Side-chain swaps in a minibinder for a tail assembly chaperone

The binder covers a patch of helices and loops on its target, a tail assembly chaperone from Bacillales, where aromatic rings lie among polar groups and a run of acidic residues. All structures and binding outcomes here are predicted by computation, not measured in a laboratory.

Target sequence: MKAITDIQIPDVPWHRLTTAYGRGTDIPRFIKEKQYASLAGLIEHQGTLWQVTPWTILVLMEKLRTVEPVQVSIEEIDLYLAVASALADQDIQDVGSIKSMKELLDDKYLWPEQEDGDEEEWEEEEPRGYEPDPFYGYYYFSGVLLKQGVAEFTRIMSRNEDLAPRIRELLALLKRITAE

Starting binder: MKKVFLALLKGFSPEQREVFQRLEEAFAEIIEIAKKLGFDPLELYPLQKIFFRVHKKLKKIFEEENKQ

Backbone model:
């Protein structure tokens, strides 16, 4: 599996990806505005991760590389804890035929471009990416990406005493996740 | 952790938010039992979809009540 090392941050088609509440159209705005509580509600619910989740984690891990530790909010750490908890409950290590994260964006897994007045019909269809390989891929790649953030979580913990207990918990969960 | 989800319910009365909280708690119990019975996330995905359809319908009902 070489997918993670080849990832450029692509133009993610957020509006064609499934969240807990529908399409991921608002995710870039929530990231930019640092609305982590709202964002967490879109990417994780009661152990379920969504089509948007690995892409959301990808963007957040990249931003974390340059963040000032004292400016990190508890809500952001709680978001990572929620995803890590879902991953620790399910140790998914193999995505079968999926060779890269980019394959998760293959057109056959995406909602149509047009979001016109068929919203109710859209929500009654099976979510895109429901098949086993891409679905387990959302877990696997989210885990790989979170584990790549361990150095940054450690850096934040050492410089932000208020977050240390939560980050310690996060690091413990990440040790239980075996995604590579 | 549950307080993070409640942030999406701004604009509702305490009574209306209580209904959402009860829905969330009931769903959490169903998921907990299903996990103990060996259901994996793919098997639970349809239940999540139904949960959010119910949640959206309740939201629409309460939003209409708040327009009076």
């Amino acid at each position: 599996m070489k997918a993670i090392t080849d990832i450029q941050i692509p133009d993610v088609p957020w509006h064609r990806l499934t969240t807990a509440y529908g399409r991921g159209t608002d995710i870039p705005r929530f990231i930019k505005e640092k609305q982590y509580a709202s964002l967490a509600g879109l990417i994780e619910h009661q152990g379920t991760l969504w089509q948007v989740t690995p892409w959301t984690i990808l963007v957040l891990m990249e931003k974390l590389r340059t963040v000032e530790p004292v400016q990190v909010s508890i809500e952001e750490i709680d978001l990572y804890l929620a995803v890590a908890s879902a991953l620790a409950d399910q140790d998914i290590q193999d995505v079968g035929s999926i060779k890269s994260m980019k394959e998760l964006l293959d057109d056959k897994y995406l909602w149509p471009e047009q979001e016109d007045g068929d919203e109710e019909e859209w929500e009654e269809e099976e979510p895109r990416g429901y098949e086993p390989d891409p679905f387990y891929g959302y877990y696997y790649f989210s885990g790989v990406l979170l584990k790549q953030g361990v150095a940054e979580f450690t850096r934040i913990m050492s410089r932000n005493e208020d977050l240390a207990p939560r980050i310690r918990e996060l690091l413990a969960l990440l040790k239980r996740i075996t995604a590579e | 952790m549950k307080k993070v989800f409640l942030a999406l319910l701004k604009g509702f009365s305490p009574e209306q938010r209580e209904v959402f909280q009860r829905l969330e708690e009931a769903f959490a119990e169903i998921i907990e039992i299903a996990k103990k019975l060996g259901f994996d996330p793919l098997e639970l995905y349809p239940l999540q979809k139904i949960f959010f359809r119910v949640h959206k319908k309740l939201k629409k009902i309460f939003e209409e009540e708040n327009k009076q």

The binder meets this surface with three helices. Each variant is made from the incumbent, the best design so far, and compared with it. Swaps carry forward only when their variant becomes the incumbent.

Problem. How do the binder swaps Lys2 to Glu and Phe5 to Glu affect predicted binding?

Solution. They are about neutral, and the starting design stays. Position 5, in the first helix, trades packing against target Tyr21 for a hydrogen bond to it, perhaps an even exchange. Position 2, in the opening loop, loses only a faint contact with target Gln46.

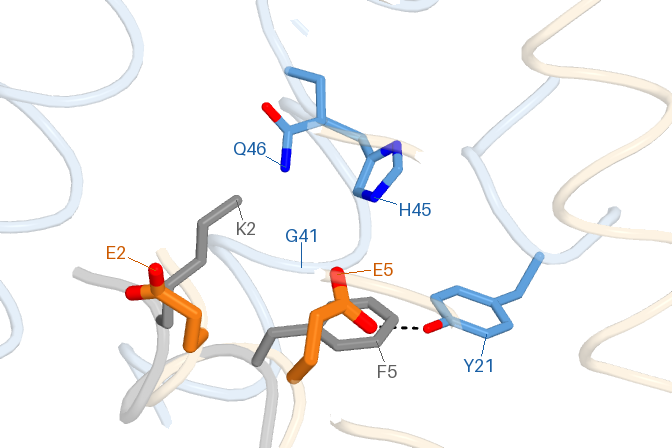
Phe5 to Glu and Lys2 to Glu near target Tyr21 and Gln46, with old side chains gray, new ones orange and target residues blue. The close-ups each come from a single predicted structure, whose polar contacts are dashed; the description keeps to bonds found in a majority of the models.

Problem. Is Ile31 to Asp, with Tyr45 to Trp and Lys56 to Arg, an upgrade?

Solution. No, it is predicted to be a large downgrade. In the third helix, Trp45 adds contacts with target Thr48, Glu126 and Phe135, and Arg56 reaches target Trp122. Position 31, in the second helix, still only grazes target Gln46. However, binder Phe27 loses its packing against target His45, and binder Gln48 its bond to that residue's backbone, so the bulkier ring may unsettle the surrounding fit.

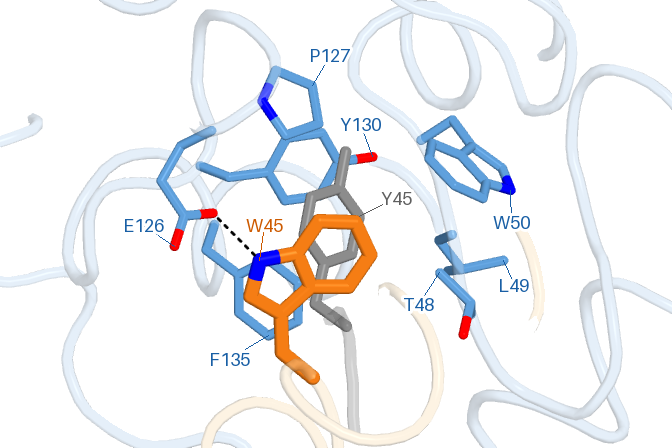
Tyr45 to Trp among target Thr48, Trp50, Glu126, Tyr130 and Phe135.

Problem. Is weaker binding expected from Leu42 to Glu, Gln48 to Glu and Lys56 to Leu?

Solution. Yes, far weaker binding is predicted, and the binder cannot be placed reliably, leaving no new contacts to interpret. Binder Leu42 normally rests against target Tyr130, Pro132, Phe135 and Tyr136. Burying a charge there is a plausible cost, though these third-helix swaps cannot be judged separately.

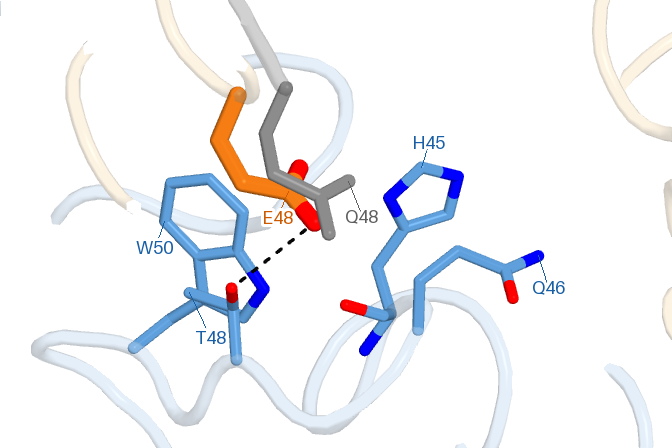
Gln48 to Glu with target His45, Gln46, Thr48 and Trp50.

Problem. Characterise the effect of Glu24 to Met with Arg53 to Leu.

Solution. Strongly unfavourable: predicted binding suffers. Glu24, in the second helix, hydrogen-bonds to target His45 and Gln46, whereas methionine hardly reaches them. Leu53, in the third, gains packing against target Glu123, apparently too little to repay the lost polar bonds.

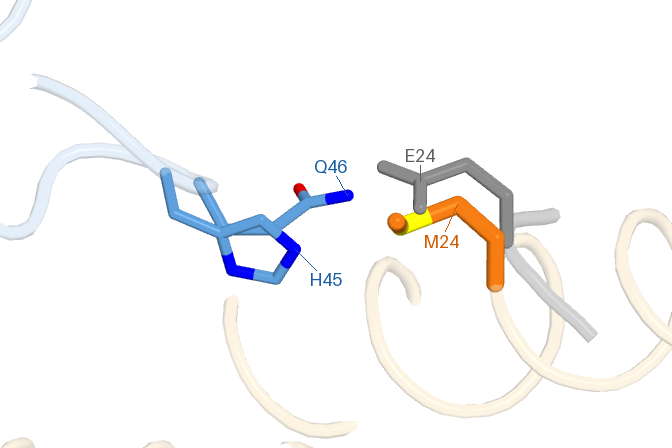
Glu24 to Met beside target His45 and Gln46.

Problem. Is Pro41 to Ala with Phe52 to Gln an upgrade over the incumbent?

Solution. Yes, it is a predicted upgrade and becomes the incumbent. At the start of the third helix, Ala41 keeps proline's packing against target Gln90, Phe135 and Tyr139 and adds a backbone hydrogen bond to that glutamine; unlike proline, alanine has a backbone NH to donate. Further along, Gln52 gives up packing against target His45 and Trp50 but bonds to the backbone of target Thr19 and Ala20. Either swap, or both, may be responsible.

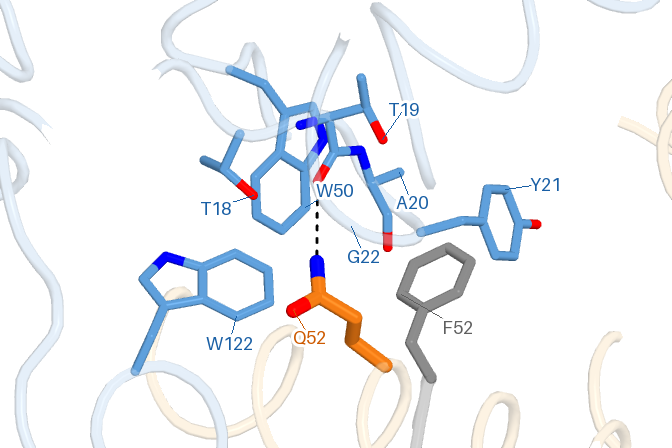
Phe52 to Gln near target Thr19, Ala20, Tyr21 and Trp50.

Problem. Are Phe5 to His, Tyr45 to Phe and Phe51 to His expected to weaken binding?

Solution. No, comparable binding is predicted, and the incumbent stays. His5 finds a hydrogen bond to the backbone of target Ala37. Phe45 exchanges target Pro127 for Thr48 while keeping its aromatic partners, and His51, in the third helix, still lies against target Tyr21 and His45. Each ring is replaced by a ring, which may explain the even result.

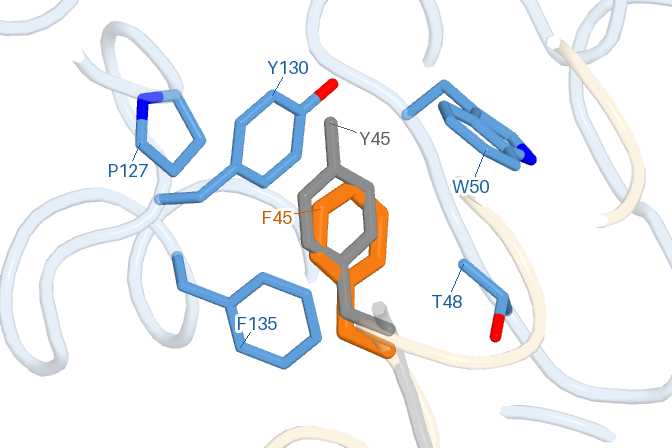
Tyr45 to Phe among target Thr48, Trp50, Pro127, Tyr130 and Phe135.

Problem. What do Met1 to Gln, Leu8 to Met and Lys35 to Tyr do to binding?

Solution. Predicted binding suffers. Leu8, in the first helix, nestles against target Tyr21, Phe30 and Leu42, while methionine retains only the tyrosine, suggesting that branched leucine fits better. In the second helix, position 35 moves its hydrogen bond from the backbone of target Gln46 to target Gln90. Binder Gln1 scarcely engages.

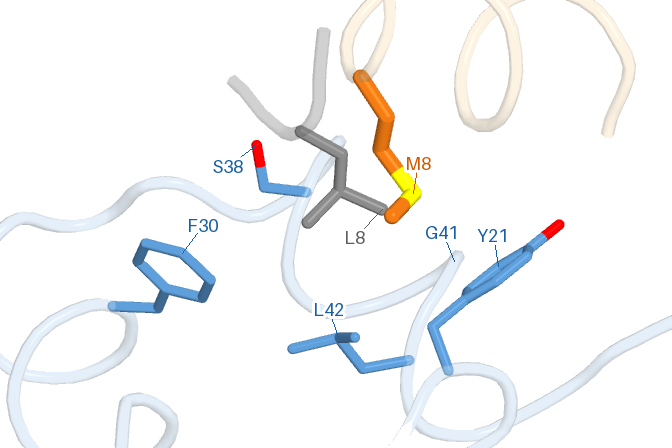
Leu8 to Met beside target Tyr21, Phe30 and Leu42.

Problem. Does Ala7 to Arg with Leu42 to Met improve on the incumbent?

Solution. No, it is a predicted downgrade. Met42 keeps leucine's partners and adds target Tyr130 and Glu131. In the first helix, however, a small alanine gives way to a positive charge near target Arg29, and that repulsion may outweigh the added contacts.

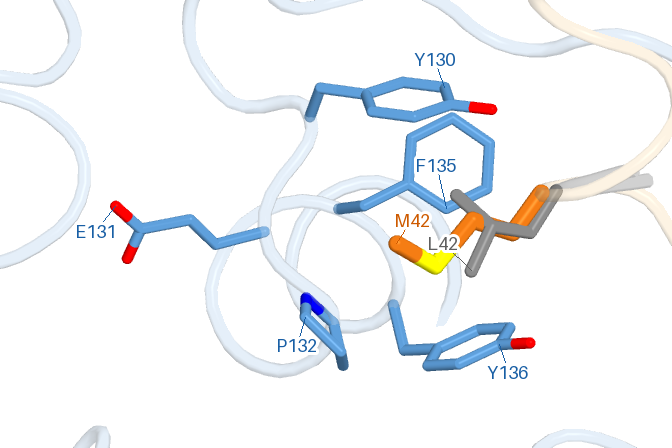
Leu42 to Met against target Tyr130, Pro132, Phe135 and Tyr136.

Problem. Is a variant with Phe27 to Tyr and Gln48 to Lys expected to bind less well?

Solution. Yes, weaker binding is predicted. Tyr27, in the second helix, preserves packing against target His45 and Gln46. Gln48 bonds to target His45 and Thr48 and leans on target Trp50, but lysine keeps only the threonine. Lysine cannot accept a hydrogen bond, which may make it a poor partner for the histidine.

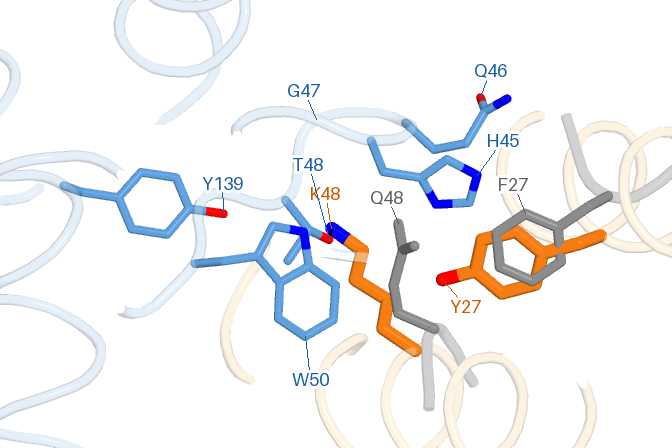
Gln48 to Lys and Phe27 to Tyr near target His45, Gln46, Thr48 and Trp50.

Problem. Characterise the effect of Glu24 to Met, Asp40 to Asn and Arg53 to Asn.

Solution. The predicted effect is strongly unfavourable. Met24 forfeits hydrogen bonds to target Tyr21 and His45, and Asn53 forfeits a salt bridge to target Glu124. Binder loop position 40 is marginal either way. Both variants with Met24 fall sharply, which implicates that swap without isolating it.

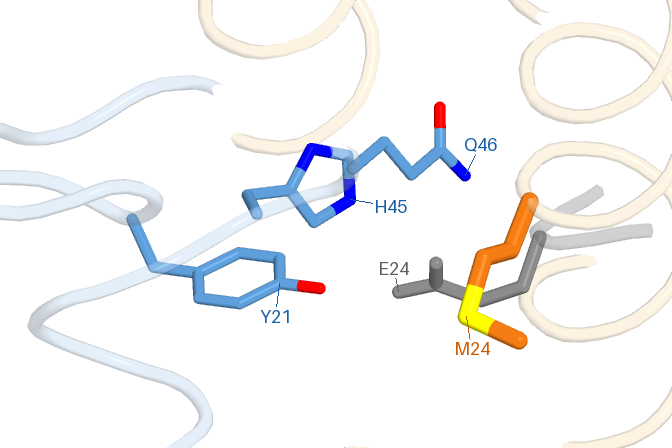
Glu24 to Met with target Tyr21, His45 and Gln46.

Problem. Is Tyr45 to Phe, with Gln48 to Glu and Phe51 to His, an upgrade?

Solution. Yes, predicted binding improves, and this becomes the incumbent. Phe45 trades target Pro127 for Thr48 and Trp122. Glu48 keeps a hydrogen bond to target His45, which His51 still touches, and binder Glu24 now bonds to target Gln46. Phe45 and His51 appeared earlier in a neutral variant, hinting that Glu48 helps, perhaps because a carboxylate suits the histidine. That variant also carried His5, so the credit remains uncertain.

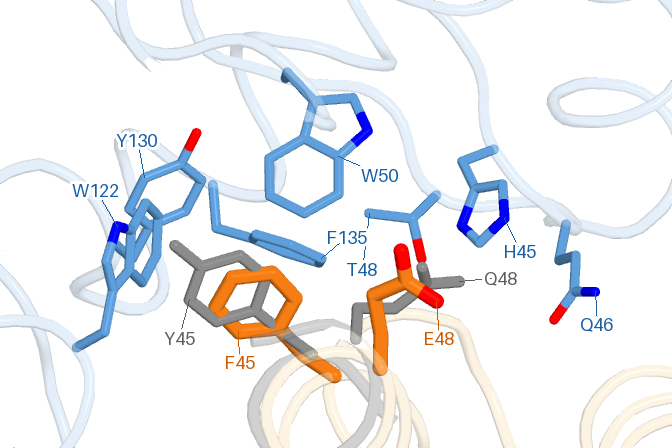
Tyr45 to Phe and Gln48 to Glu among target His45, Thr48, Trp50 and Trp122.

Problem. Would we expect Lys2 to Ser, Lys49 to Leu and Arg53 to Gln to weaken binding?

Solution. Yes, weaker binding is expected. Ser2 loses a salt bridge to target Glu44. Leu49, in the third helix, keeps lysine's packing against target Trp122 and Pro127 but loses its bonds to the backbone of target Glu124 and Glu125. Gln53 largely withdraws from target Glu123. Removing positive charges beside acidic residues probably costs attraction.

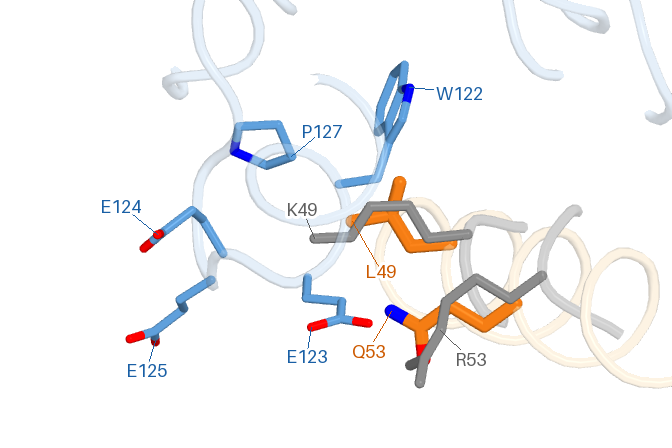
Lys49 to Leu and Arg53 to Gln along target Trp122, Glu123, Glu124 and Glu125.

Problem. How do Ala41 to Asp, Phe45 to Tyr and Arg53 to Lys affect binding?

Solution. Predicted binding suffers greatly. Asp41 bonds to target Tyr139 but loses the backbone bond to target Gln90 and sets a charge against aromatic rings. Tyr45 loses target Thr48, Trp122 and Phe135, while Lys53 stays with target Glu123. Since earlier incumbents carry Tyr45, aspartate is the likelier cause.

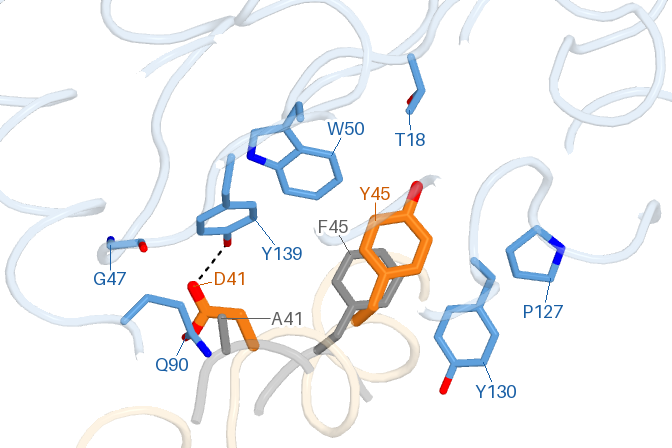
Phe45 to Tyr and Ala41 to Asp near target Trp50, Gln90, Tyr130 and Tyr139.

Problem. Is Ile31 to Phe, with His55 to Tyr and Lys56 to Leu, a step up?

Solution. Yes, it is a predicted upgrade and becomes the incumbent. Late in the third helix, Tyr55 settles against target Tyr21, where histidine makes no lasting contact. Leu56 exchanges a salt bridge with target Glu119 for packing against target Gly22, and Phe31 stays on target Gln46. Better coverage of the tyrosine's loop may explain the joint gain.

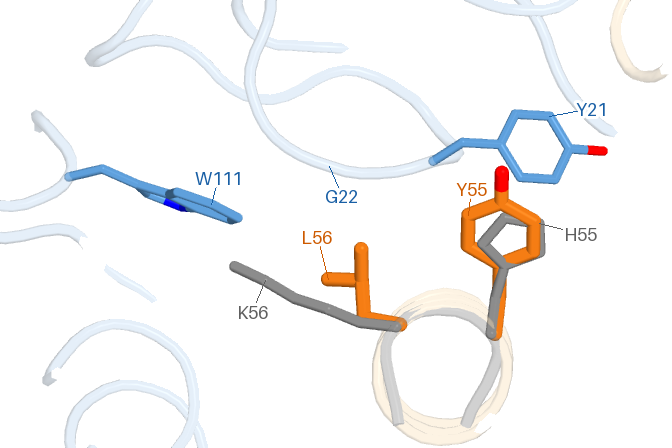
Lys56 to Leu and His55 to Tyr near target Tyr21, Gly22 and Trp111, with the old binder laid onto the new pose.

Problem. Is weaker binding expected from Leu8 to Met with Glu48 to Leu?

Solution. Yes, far weaker binding is predicted. Leu48 lies against target Thr48, Trp50 and Trp122 but cannot reproduce glutamate's hydrogen bonds to target His45 and Thr48, possibly leaving polar groups unpaired. Met8 again loses target Phe30.

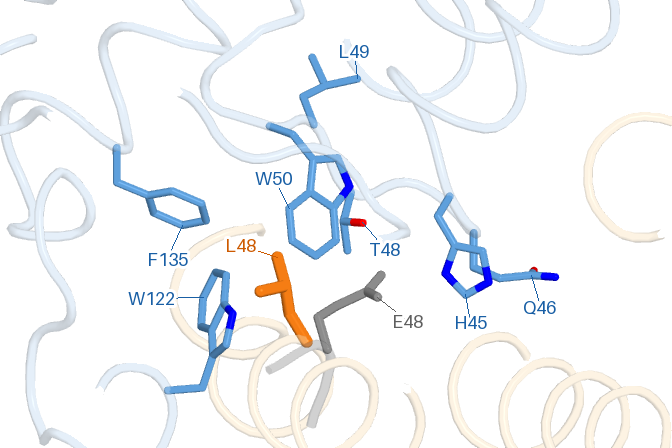
Glu48 to Leu among target His45, Thr48, Trp50 and Trp122.

Problem. Characterise the effect of Phe5 to Tyr, Glu24 to Arg and Phe45 to Trp.

Solution. Unfavourable: predicted binding falls. Tyr5 stays against target Tyr21, but Arg24 abandons the bonds to target Tyr21 and His45. Trp45 keeps target Tyr130 while losing Thr48, Trp50 and Phe135. Charge reversal and excess bulk may both contribute.

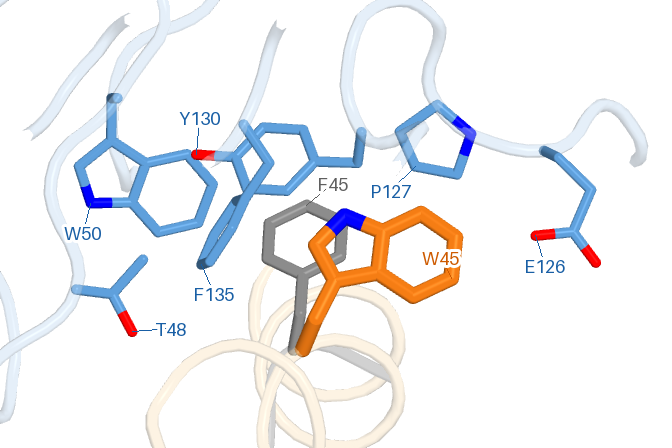
Phe45 to Trp near target Thr48, Trp50, Tyr130 and Phe135.

The best design overall carries Ile31 to Phe, Pro41 to Ala, Tyr45 to Phe, Gln48 to Glu, Phe51 to His, Phe52 to Gln, His55 to Tyr and Lys56 to Leu. Its interface is confidently modelled, and it is predicted to bind far better than the start.

Final binder: MKKVFLALLKGFSPEQREVFQRLEEAFAEIFEIAKKLGFDALELFPLEKIHQRVYLKLKKIFEEENKQ

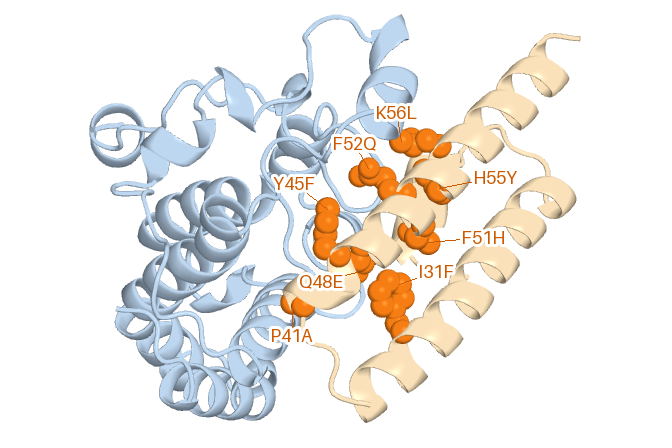
The whole final complex, with the target pale blue, the binder pale orange and side chains that differ from the start as orange spheres.

What, then, does this target want? Around target His45, the predictions favour hydrogen-bond acceptors: glutamate at binder position 24, and glutamate or glutamine at 48. Against the target's aromatic rings they favour well-fitted nonpolar side chains, namely binder Leu8, Ala41, Leu42 and Phe45. Along the loop bearing target Tyr21 they favour binder Gln52 for backbone bonding, with Tyr55 and Leu56 for packing, and beside the acidic stretch they favour keeping binder Lys49 and Arg53.

Because the swaps come in groups, the cautions are inferences too. In the binder, the predictions disfavour nonpolar or positive residues at 24 and 48, acids at 41 and 42, arginine at 7, methionine at 8 and tryptophan at 45. Extra contacts alone do not ensure better predicted binding; each side chain also needs to suit the chemistry it faces.